Side-chain swaps in a nanobody against a type-2 ice-structuring protein

The starting design is a nanobody modelled against the type-2 ice-structuring protein of Hemitripterus americanus, where it sits across both ends of the target chain and the tip of a helix. Every structure and every effect on binding described here is computed, not measured.

Target: QRAPPNCPAGWQPLGDRCIYYETTAMTWALAETNCMKLGGHLASIHSQEEHSFIQTLNAGVVWIGGSACLQAGAWTWSDGTPMNFRSWCSTKPDDVLAACCMQMTAAADQCWDDLPCPASHKSVCAMTF

Starting design: EVQLVESGGGLVQPGGSLTLSCAASGSFFSILNMAWYRQAPGKKRELVAGINVVGIIAYMDSVKGRFTISRDNAKNSVYLQMNSLRAEDTAVYYCAAKLLGGGGGDKDYWGQGTLVTVSS

A model of the two together, with the target as the first chain:
């Protein structure tokens, strides 16, 4: 592991990644497509440290890269990294059929919830070089 | 499978210039985020410069203004133009790539490296 270089303007360093807060609200699918056009994906979160950093970028609801739309209960990150850290809100995910996309909520700890993918929210992109 | 092959290393005097090239084999170069790393003896490998699939670029501070990364998708290649070279730039330089949508946090592919020596 190594310290990252400076990230481009508008991006913030987090470990070996650069993080971009997208303030334009869009559906989960459009948010993922938007991050891919920037060379990345909706952000994955692998530690409390990463979770806390992303909290400093926003105070409200944001899309992050988790989804279970291919198989109920099978949460994966869009960037293909392992789901090795969890920060679900109490009783979540509830695996309702129409709510297979992951967000950070507006709760004080910004715990995760599963929501309908067509809902429109701001998002967080991440990339590495 | 992608293979990365670096070239262009060599011995150069301080203040001189070199161009490193990295040729990628395979059919999906256009979806690779590309980077140059370097490693000097006894030191950790460090990111020198990166260029993502849409041309967004980052540099380490000590090379900013002296090094330029570029990519040519038609030639499946990434380049590092190194100007105003200093003794502390001496290292093995590695080309590295990360697939957009690939698994894991580490790089998906690494080259074998090319040695750059800056000495009078």
């Amino acid at each position: 592991q190594r310290a990252p270089p400076n990230c481009p303007a508008g991006w913030q360093p987090l470990g070996d990644r650069c993080i971009y807060y997208e303030t334009t609200a869009m559906t989960w699918a459009l948010a993922e497509t938007n991050c891919m056009k920037l060379g990345g994906h909706l952000a994955s979160i692998h530690s409390q440290e990463e979770h806390s950093f992303i909290q400093t970028l926003n105070a409200g609801v944001v899309w992050i890269g988790g989804s279970a739309c291919l198989q109920a209960g099978a949460w994966t990150w869009s960037d293909g990294t392992p789901m090795n850290f969890r920060s679900w809100c109490s009783t979540k995910p509830d695996d309702v059929l129409a709510a297979c996309c992951m967000q950070m909520t507006a709760a004080a700890d910004q715990c995760w919830d599963d929501l309908p993918c067509p809902a429109s929210h701001k998002s967080v992109c991440a990339m590495t070089f | 499978e992608v293979q990365l092959v670096e070239s262009g290393g060599g011995l150069v005097q301080p203040g001189g210039s070199l161009t490193l090239s990295c040729a990628a084999s395979g059919s999906f170069f256009s979806i690779l985020n590309m980077a140059w790393y370097r490693q000097a003896p006894g030191k950790k490998r460090e990111l020198v410069a990166g260029i993502n699939v849409v041309g967004i670029i980052a540099y380490m501070d000590s090379v900013k203004g002296r090094f330029t990364i570029s990519r040519d998708n038609a030639k499946n290649s990434v380049y590092l133009q190194m100007n105003s070279l200093r003794a502390e730039d001496t290292a093995v330089y590695y080309c590295a790539a990360k697939l957009l949508g690939g698994g894991g946090g580490d790089k998906d592919y690494w080259g074998q490296g090319t040695l750059v020596t800056v000495s009078s």

Numbering runs sequentially along each chain, without an antibody scheme. The binder's N33, A35, N52, A58 and K107 gather around the target's last residue, F129. Binder residues N33, N52 and K107 also hydrogen-bond to the target backbone at T128, L38 and F129, respectively, while framework L47 rests against target P5.

1. In the binder's CDR3, L100 lies against target G39. What does the polar swap L100Q do?

Prediction: Affinity is expected to stay about the same, and leucine is kept. Q100 hydrogen-bonds to the backbone of target M36 and, through its own backbone, to target H41. These bonds may merely compensate for lost packing.

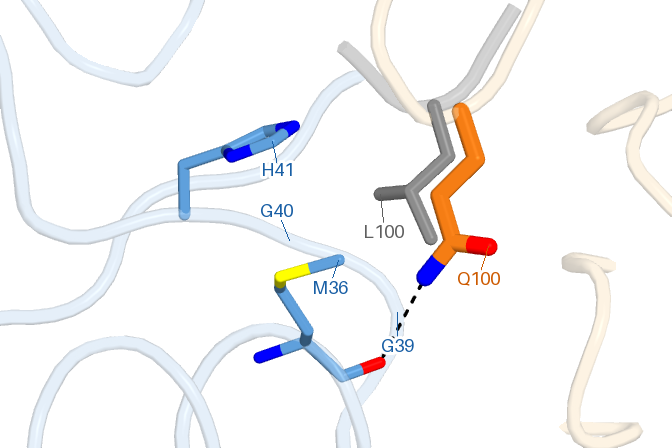
L100Q near target M36, G39, G40 and H41, with the old side chain gray, the new one orange and target residues blue. Here and below, any dashes link polar atoms that lie close in one sampled model; some don't hold up in repeat predictions, and the text doesn't count them.

2. The binder's G50, in CDR2, only grazes target F129. What happens when G50N gives it a side chain?

Prediction: This variant is a poorer predicted binder and is set aside. It has no reliable pose, so crowding near F129 is only a possible explanation.

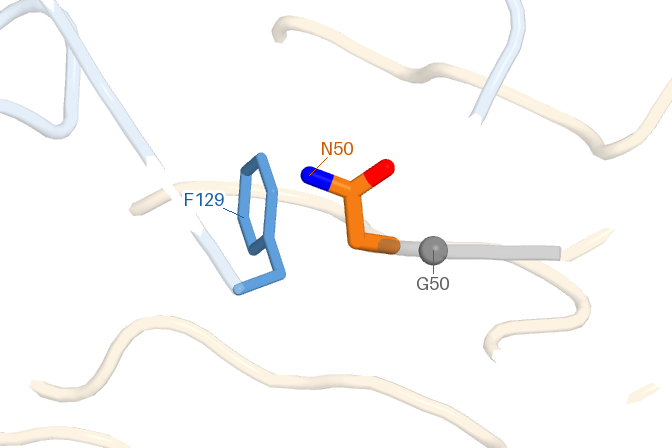
G50N beside target F129.

3. The binder's D108, in CDR3, makes no lasting contact with the target. How does a large aromatic ring, D108W, fare?

Prediction: The swap is expected to reduce affinity, so aspartate stays. The variant's placement is too uncertain for contacts to explain why.

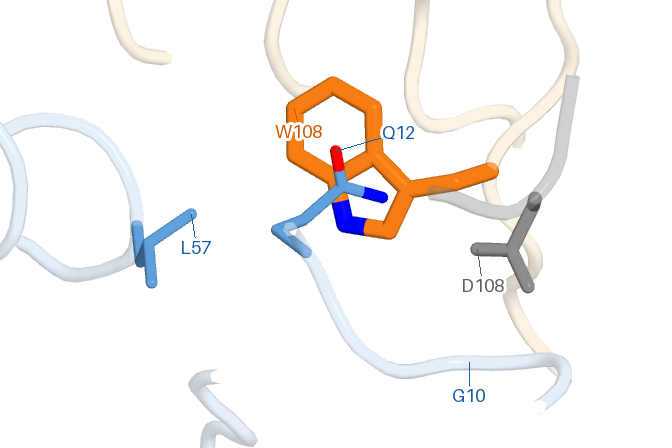
D108W with target G10, Q12 and L57, the old binder laid onto the new pose.

4. In CDR2, the binder's V54 leans on L38 in the target's helix. What comes of adding one carbon with V54I?

Prediction: The result is a poorer predicted binder, and valine remains. Space beside the helix may be limited, but there is no dependable pose to confirm it.

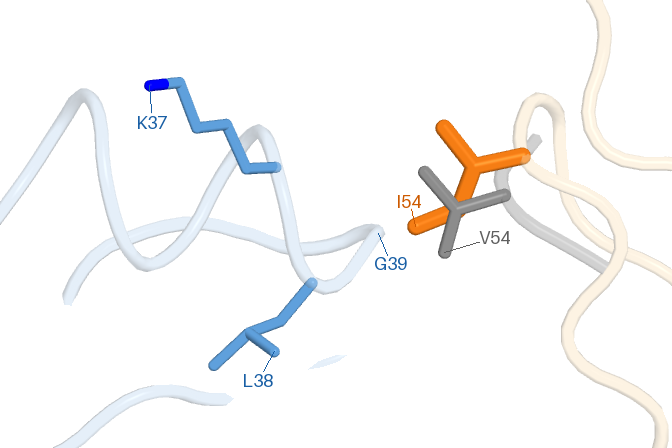
V54I beside target K37, L38 and G39.

5. The binder's I57, also in CDR2, brushes target P8 and F129. Does removing a carbon with I57V matter?

Prediction: Expected affinity is essentially unchanged, and the swap is not kept. V57 still brushes P8. Around target F129, binder Y37 and L47 gain contacts while N33, N52 and K107 lose some, perhaps an even trade.

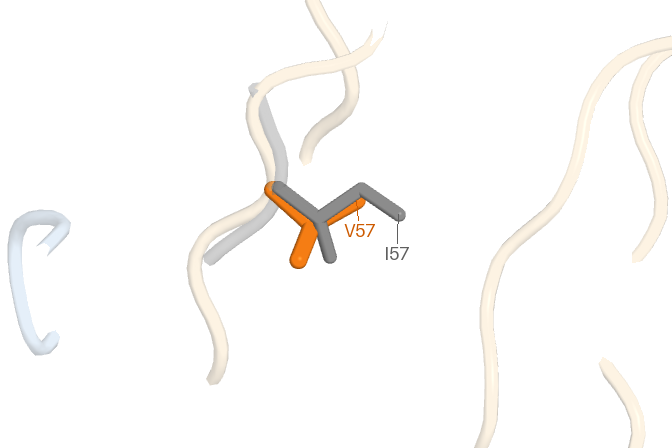
I57V, with no target residue near enough to draw.

6. In CDR1, the binder's S30 has no consistent partner on the target. What if S30G removes its side chain?

Prediction: The variant is a comparable predicted binder, and the starting design stands. Its pose is uncertain, though the outcome fits a serine that contributes little.

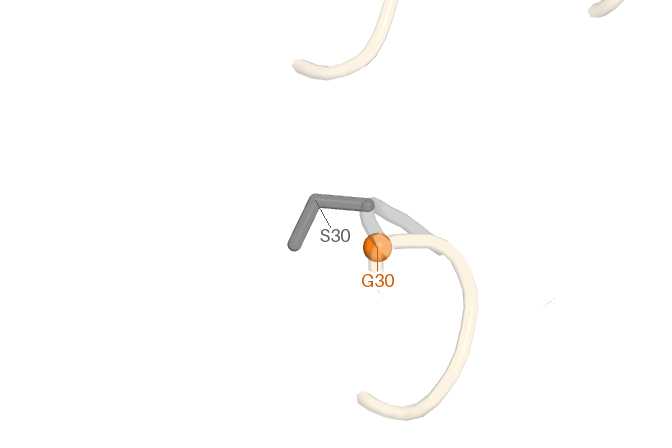
S30G, with no target residue near enough to draw.

7. The binder's A58, in CDR2, meets target P8 and F129. How does the branched side chain of A58V affect binding?

Prediction: It is expected to enhance affinity, and this variant becomes the best design so far. The pose shifts, with V58 keeping F129 but leaving P8. Binder L47 now lies against F129, Y37 bonds to its backbone in place of K107, and I56 reaches target W11. Valine probably fills the space beside the phenylalanine more fully.

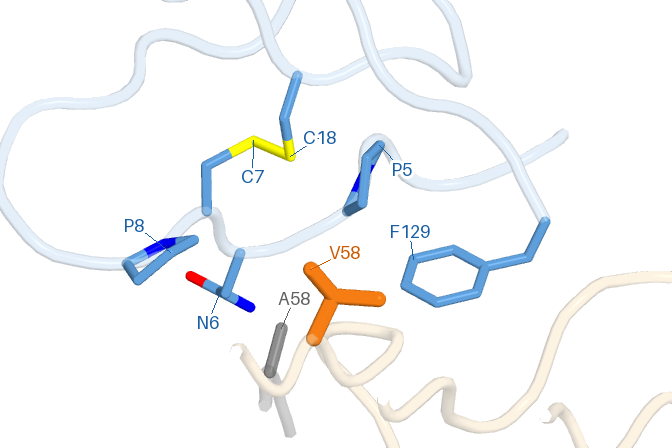
A58V among target P5, N6, C7, P8, C18 and F129.

8. The binder's I56, in CDR2, now touches target P8, W11 and M127. What does a charged residue, I56K, do on this nonpolar patch?

Prediction: The variant is a better predicted binder, and I56K is carried forward with A58V. K56 retains only the contact with P8, while binder V58 gains target C18. Lysine's carbon chain may cover the proline while its charge stays in water, though the contacts do not fully explain the gain.

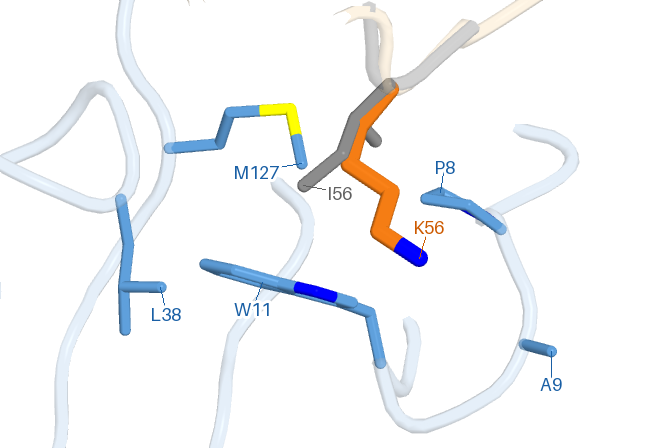
I56K with target P8, A9, W11, L38 and M127.

9. Next door, the binder's I57 skims target N6, C7 and P8. What follows from the smaller, polar I57T?

Prediction: This swap is expected to reduce affinity sharply and is dropped. T57 skims the same residues, but binder N33 and A35 lose their packing with target F129, and L100 loses target M36. Binder R38 and K43 also approach the like-charged target R2. Since the similarly sized valine is tolerated in the starting design, nonpolar character here may help support the loop.

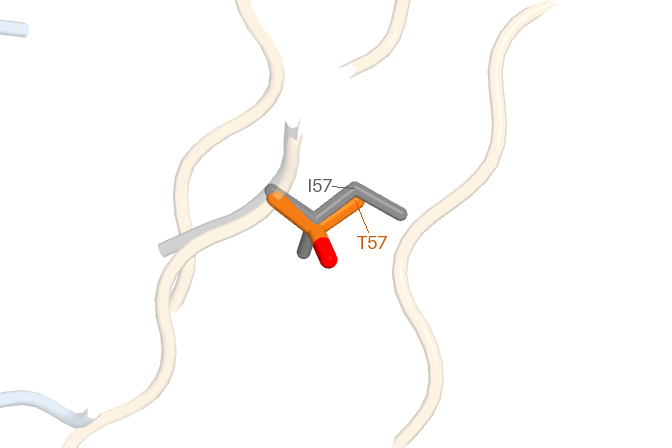
I57T, with no target residue near enough to draw.

10. The binder's K56 rests on target P8. What happens when K56G takes the side chain away?

Prediction: A far poorer predicted binder results, so lysine stays. G56 makes only glancing contact with target P8, M127 and F129, and binder Y59 and D61 lose their hydrogen bonds to target N6. Glycine may both uncover the proline and loosen CDR2.

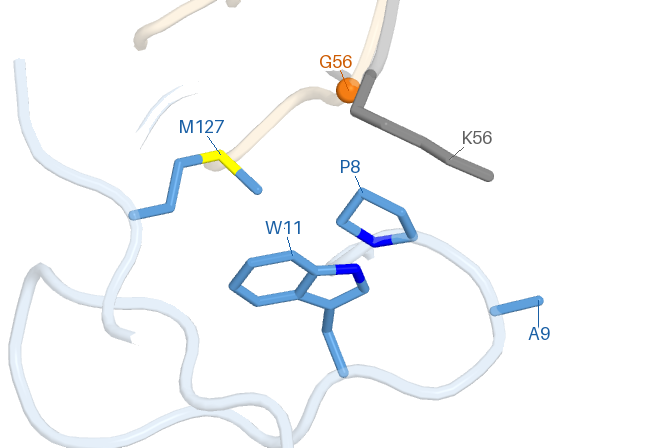
K56G with target P8, A9, W11 and M127.

11. In CDR3, the binder's G101 lightly touches target M36, H41 and S78. What does G101F bring?

Prediction: It is expected to reduce affinity greatly, and glycine is retained. No trustworthy pose emerges. The loop may need glycine's flexibility or lack room for a ring, but contacts cannot settle this.

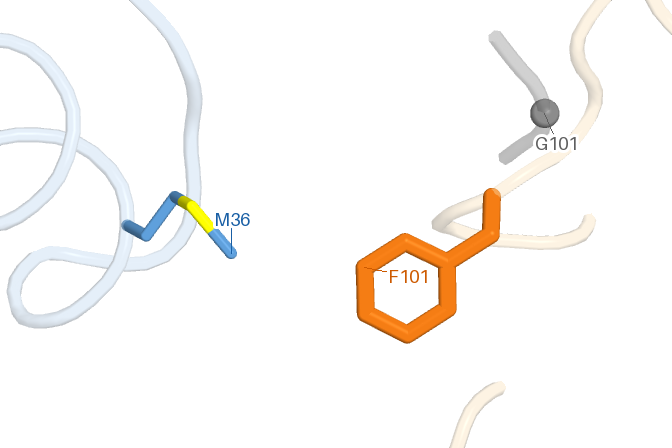
G101F near target M36, the old binder laid onto the new pose.

12. The binder's D108 still has no stable target contact. What about reversing its charge with D108R?

Prediction: This is a slightly better predicted binder and becomes the best design so far. R108 hydrogen-bonds to the backbone of target F129, and binder K98 gains bonds to that backbone and to target T128. Because F129 ends the modelled chain, its terminal carboxylate plausibly favors a positive neighbor, which neither aspartate nor tryptophan provides.

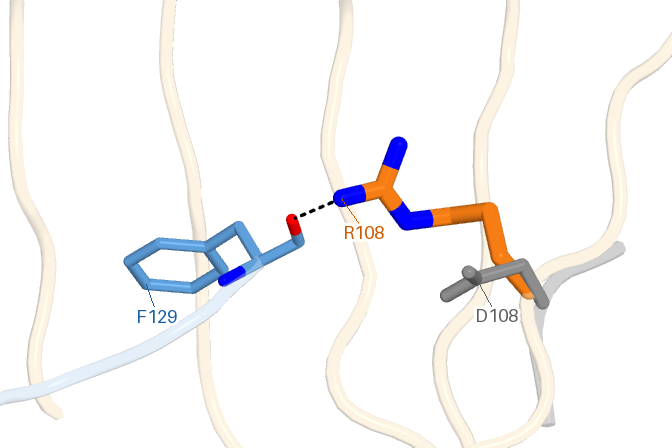
D108R beside target F129.

13. With R108 in place, the binder's K56 lies against target P8 and M127. How does K56G fare in this setting?

Prediction: Again it is expected to reduce affinity steeply, and it is discarded. G56 has no lasting target contact. Binder N33 loses its bond to target T128, and both N33 and A35 lose their packing with F129. The repeated result suggests that a side chain here helps seat the wider interface.

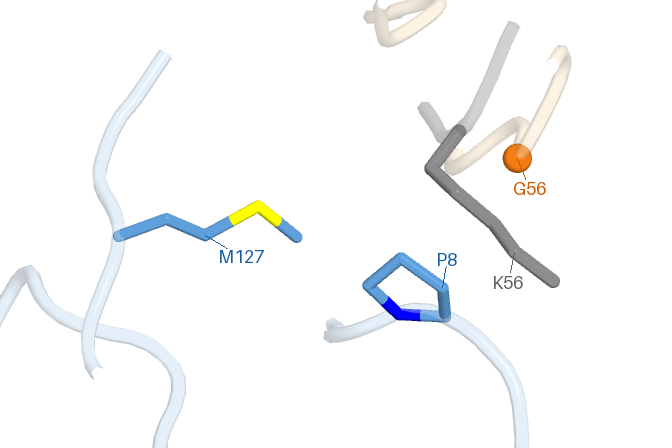
K56G with target P8 and M127.

14. The binder's V58 sits against target C18 and F129. Where does one more carbon, V58I, lead?

Prediction: It gives a poorer predicted binder, so valine is kept. I58 touches the same residues, but binder N52 loses target G39 as Y59 and K64 pick up target P4 and P5. If alanine underfills this space, isoleucine may overfill it and nudge the binder aside.

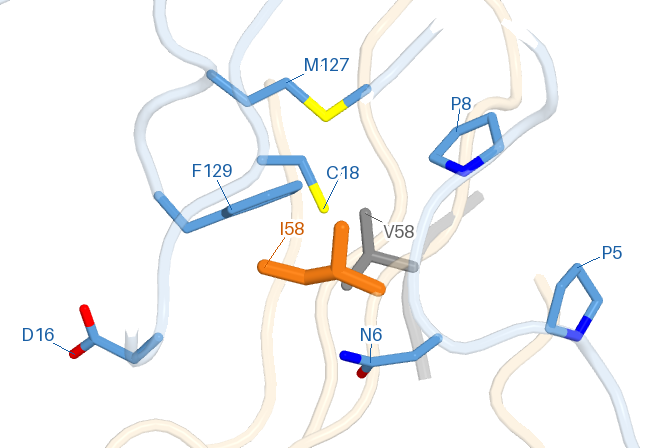
V58I among target P5, N6, P8, D16, C18, M127 and F129.

15. In CDR2, the binder's N52 hydrogen-bonds to the backbone of target L38 and contacts G39 and F129. What is the effect of N52T?

Prediction: The swap is expected to enhance affinity slightly and is carried forward. T52 gives up the hydrogen bond but keeps G39 and F129 and adds target M127. Binder V58 also reaches M127, and R108 settles against F129. Closer nonpolar packing probably just outweighs the lost bond.

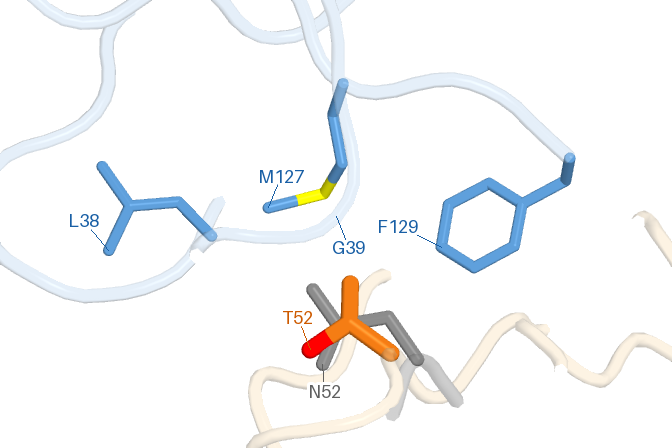
N52T with target L38, G39, M127 and F129.

The best design overall is N52T/I56K/A58V/D108R, a far better predicted binder than the start, with a confidently modelled interface.

Final design: EVQLVESGGGLVQPGGSLTLSCAASGSFFSILNMAWYRQAPGKKRELVAGITVVGKIVYMDSVKGRFTISRDNAKNSVYLQMNSLRAEDTAVYYCAAKLLGGGGGDKRYWGQGTLVTVSS

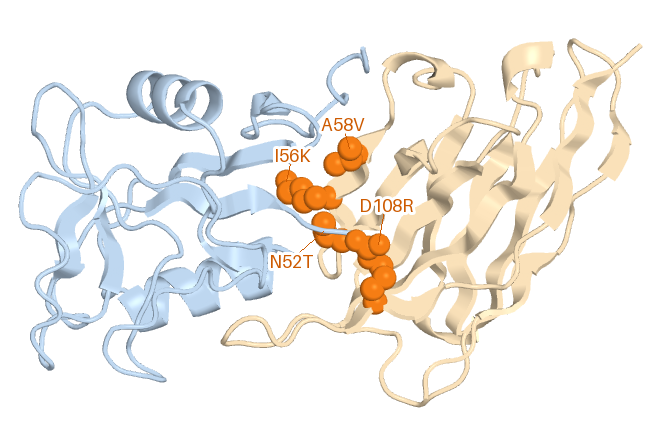
The final complex, with the target pale blue, the binder pale orange and side chains that differ from the start as orange spheres.

What, then, does this target want from a binder? The predictions favor a close fit around target F129. Binder N33, A35, L47, T52 and V58 pack around it, while Y37, K98 and R108 hydrogen-bond to its backbone. Valine is the preferred size at binder position 58, with smaller predicted benefits from threonine at 52 and positively charged arginine at 108.

Around that core, the predictions favor lysine at binder position 56, lying against target P8, and a nonpolar residue at 57. On one flank, binder Y59 and D61 hydrogen-bond to target N6. On the other, binder V54 and L100 cover the end of the target's helix, while G104 and D106 bond to target S78 and H41.

The binder residues to avoid, by these predictions, are above all glycine at 56, threonine at 57 and phenylalanine at 101. Asparagine at 50, isoleucine at 54 or 58 and tryptophan at 108 are also disfavored, which suggests that added bulk pays only where its shape and chemistry suit the site.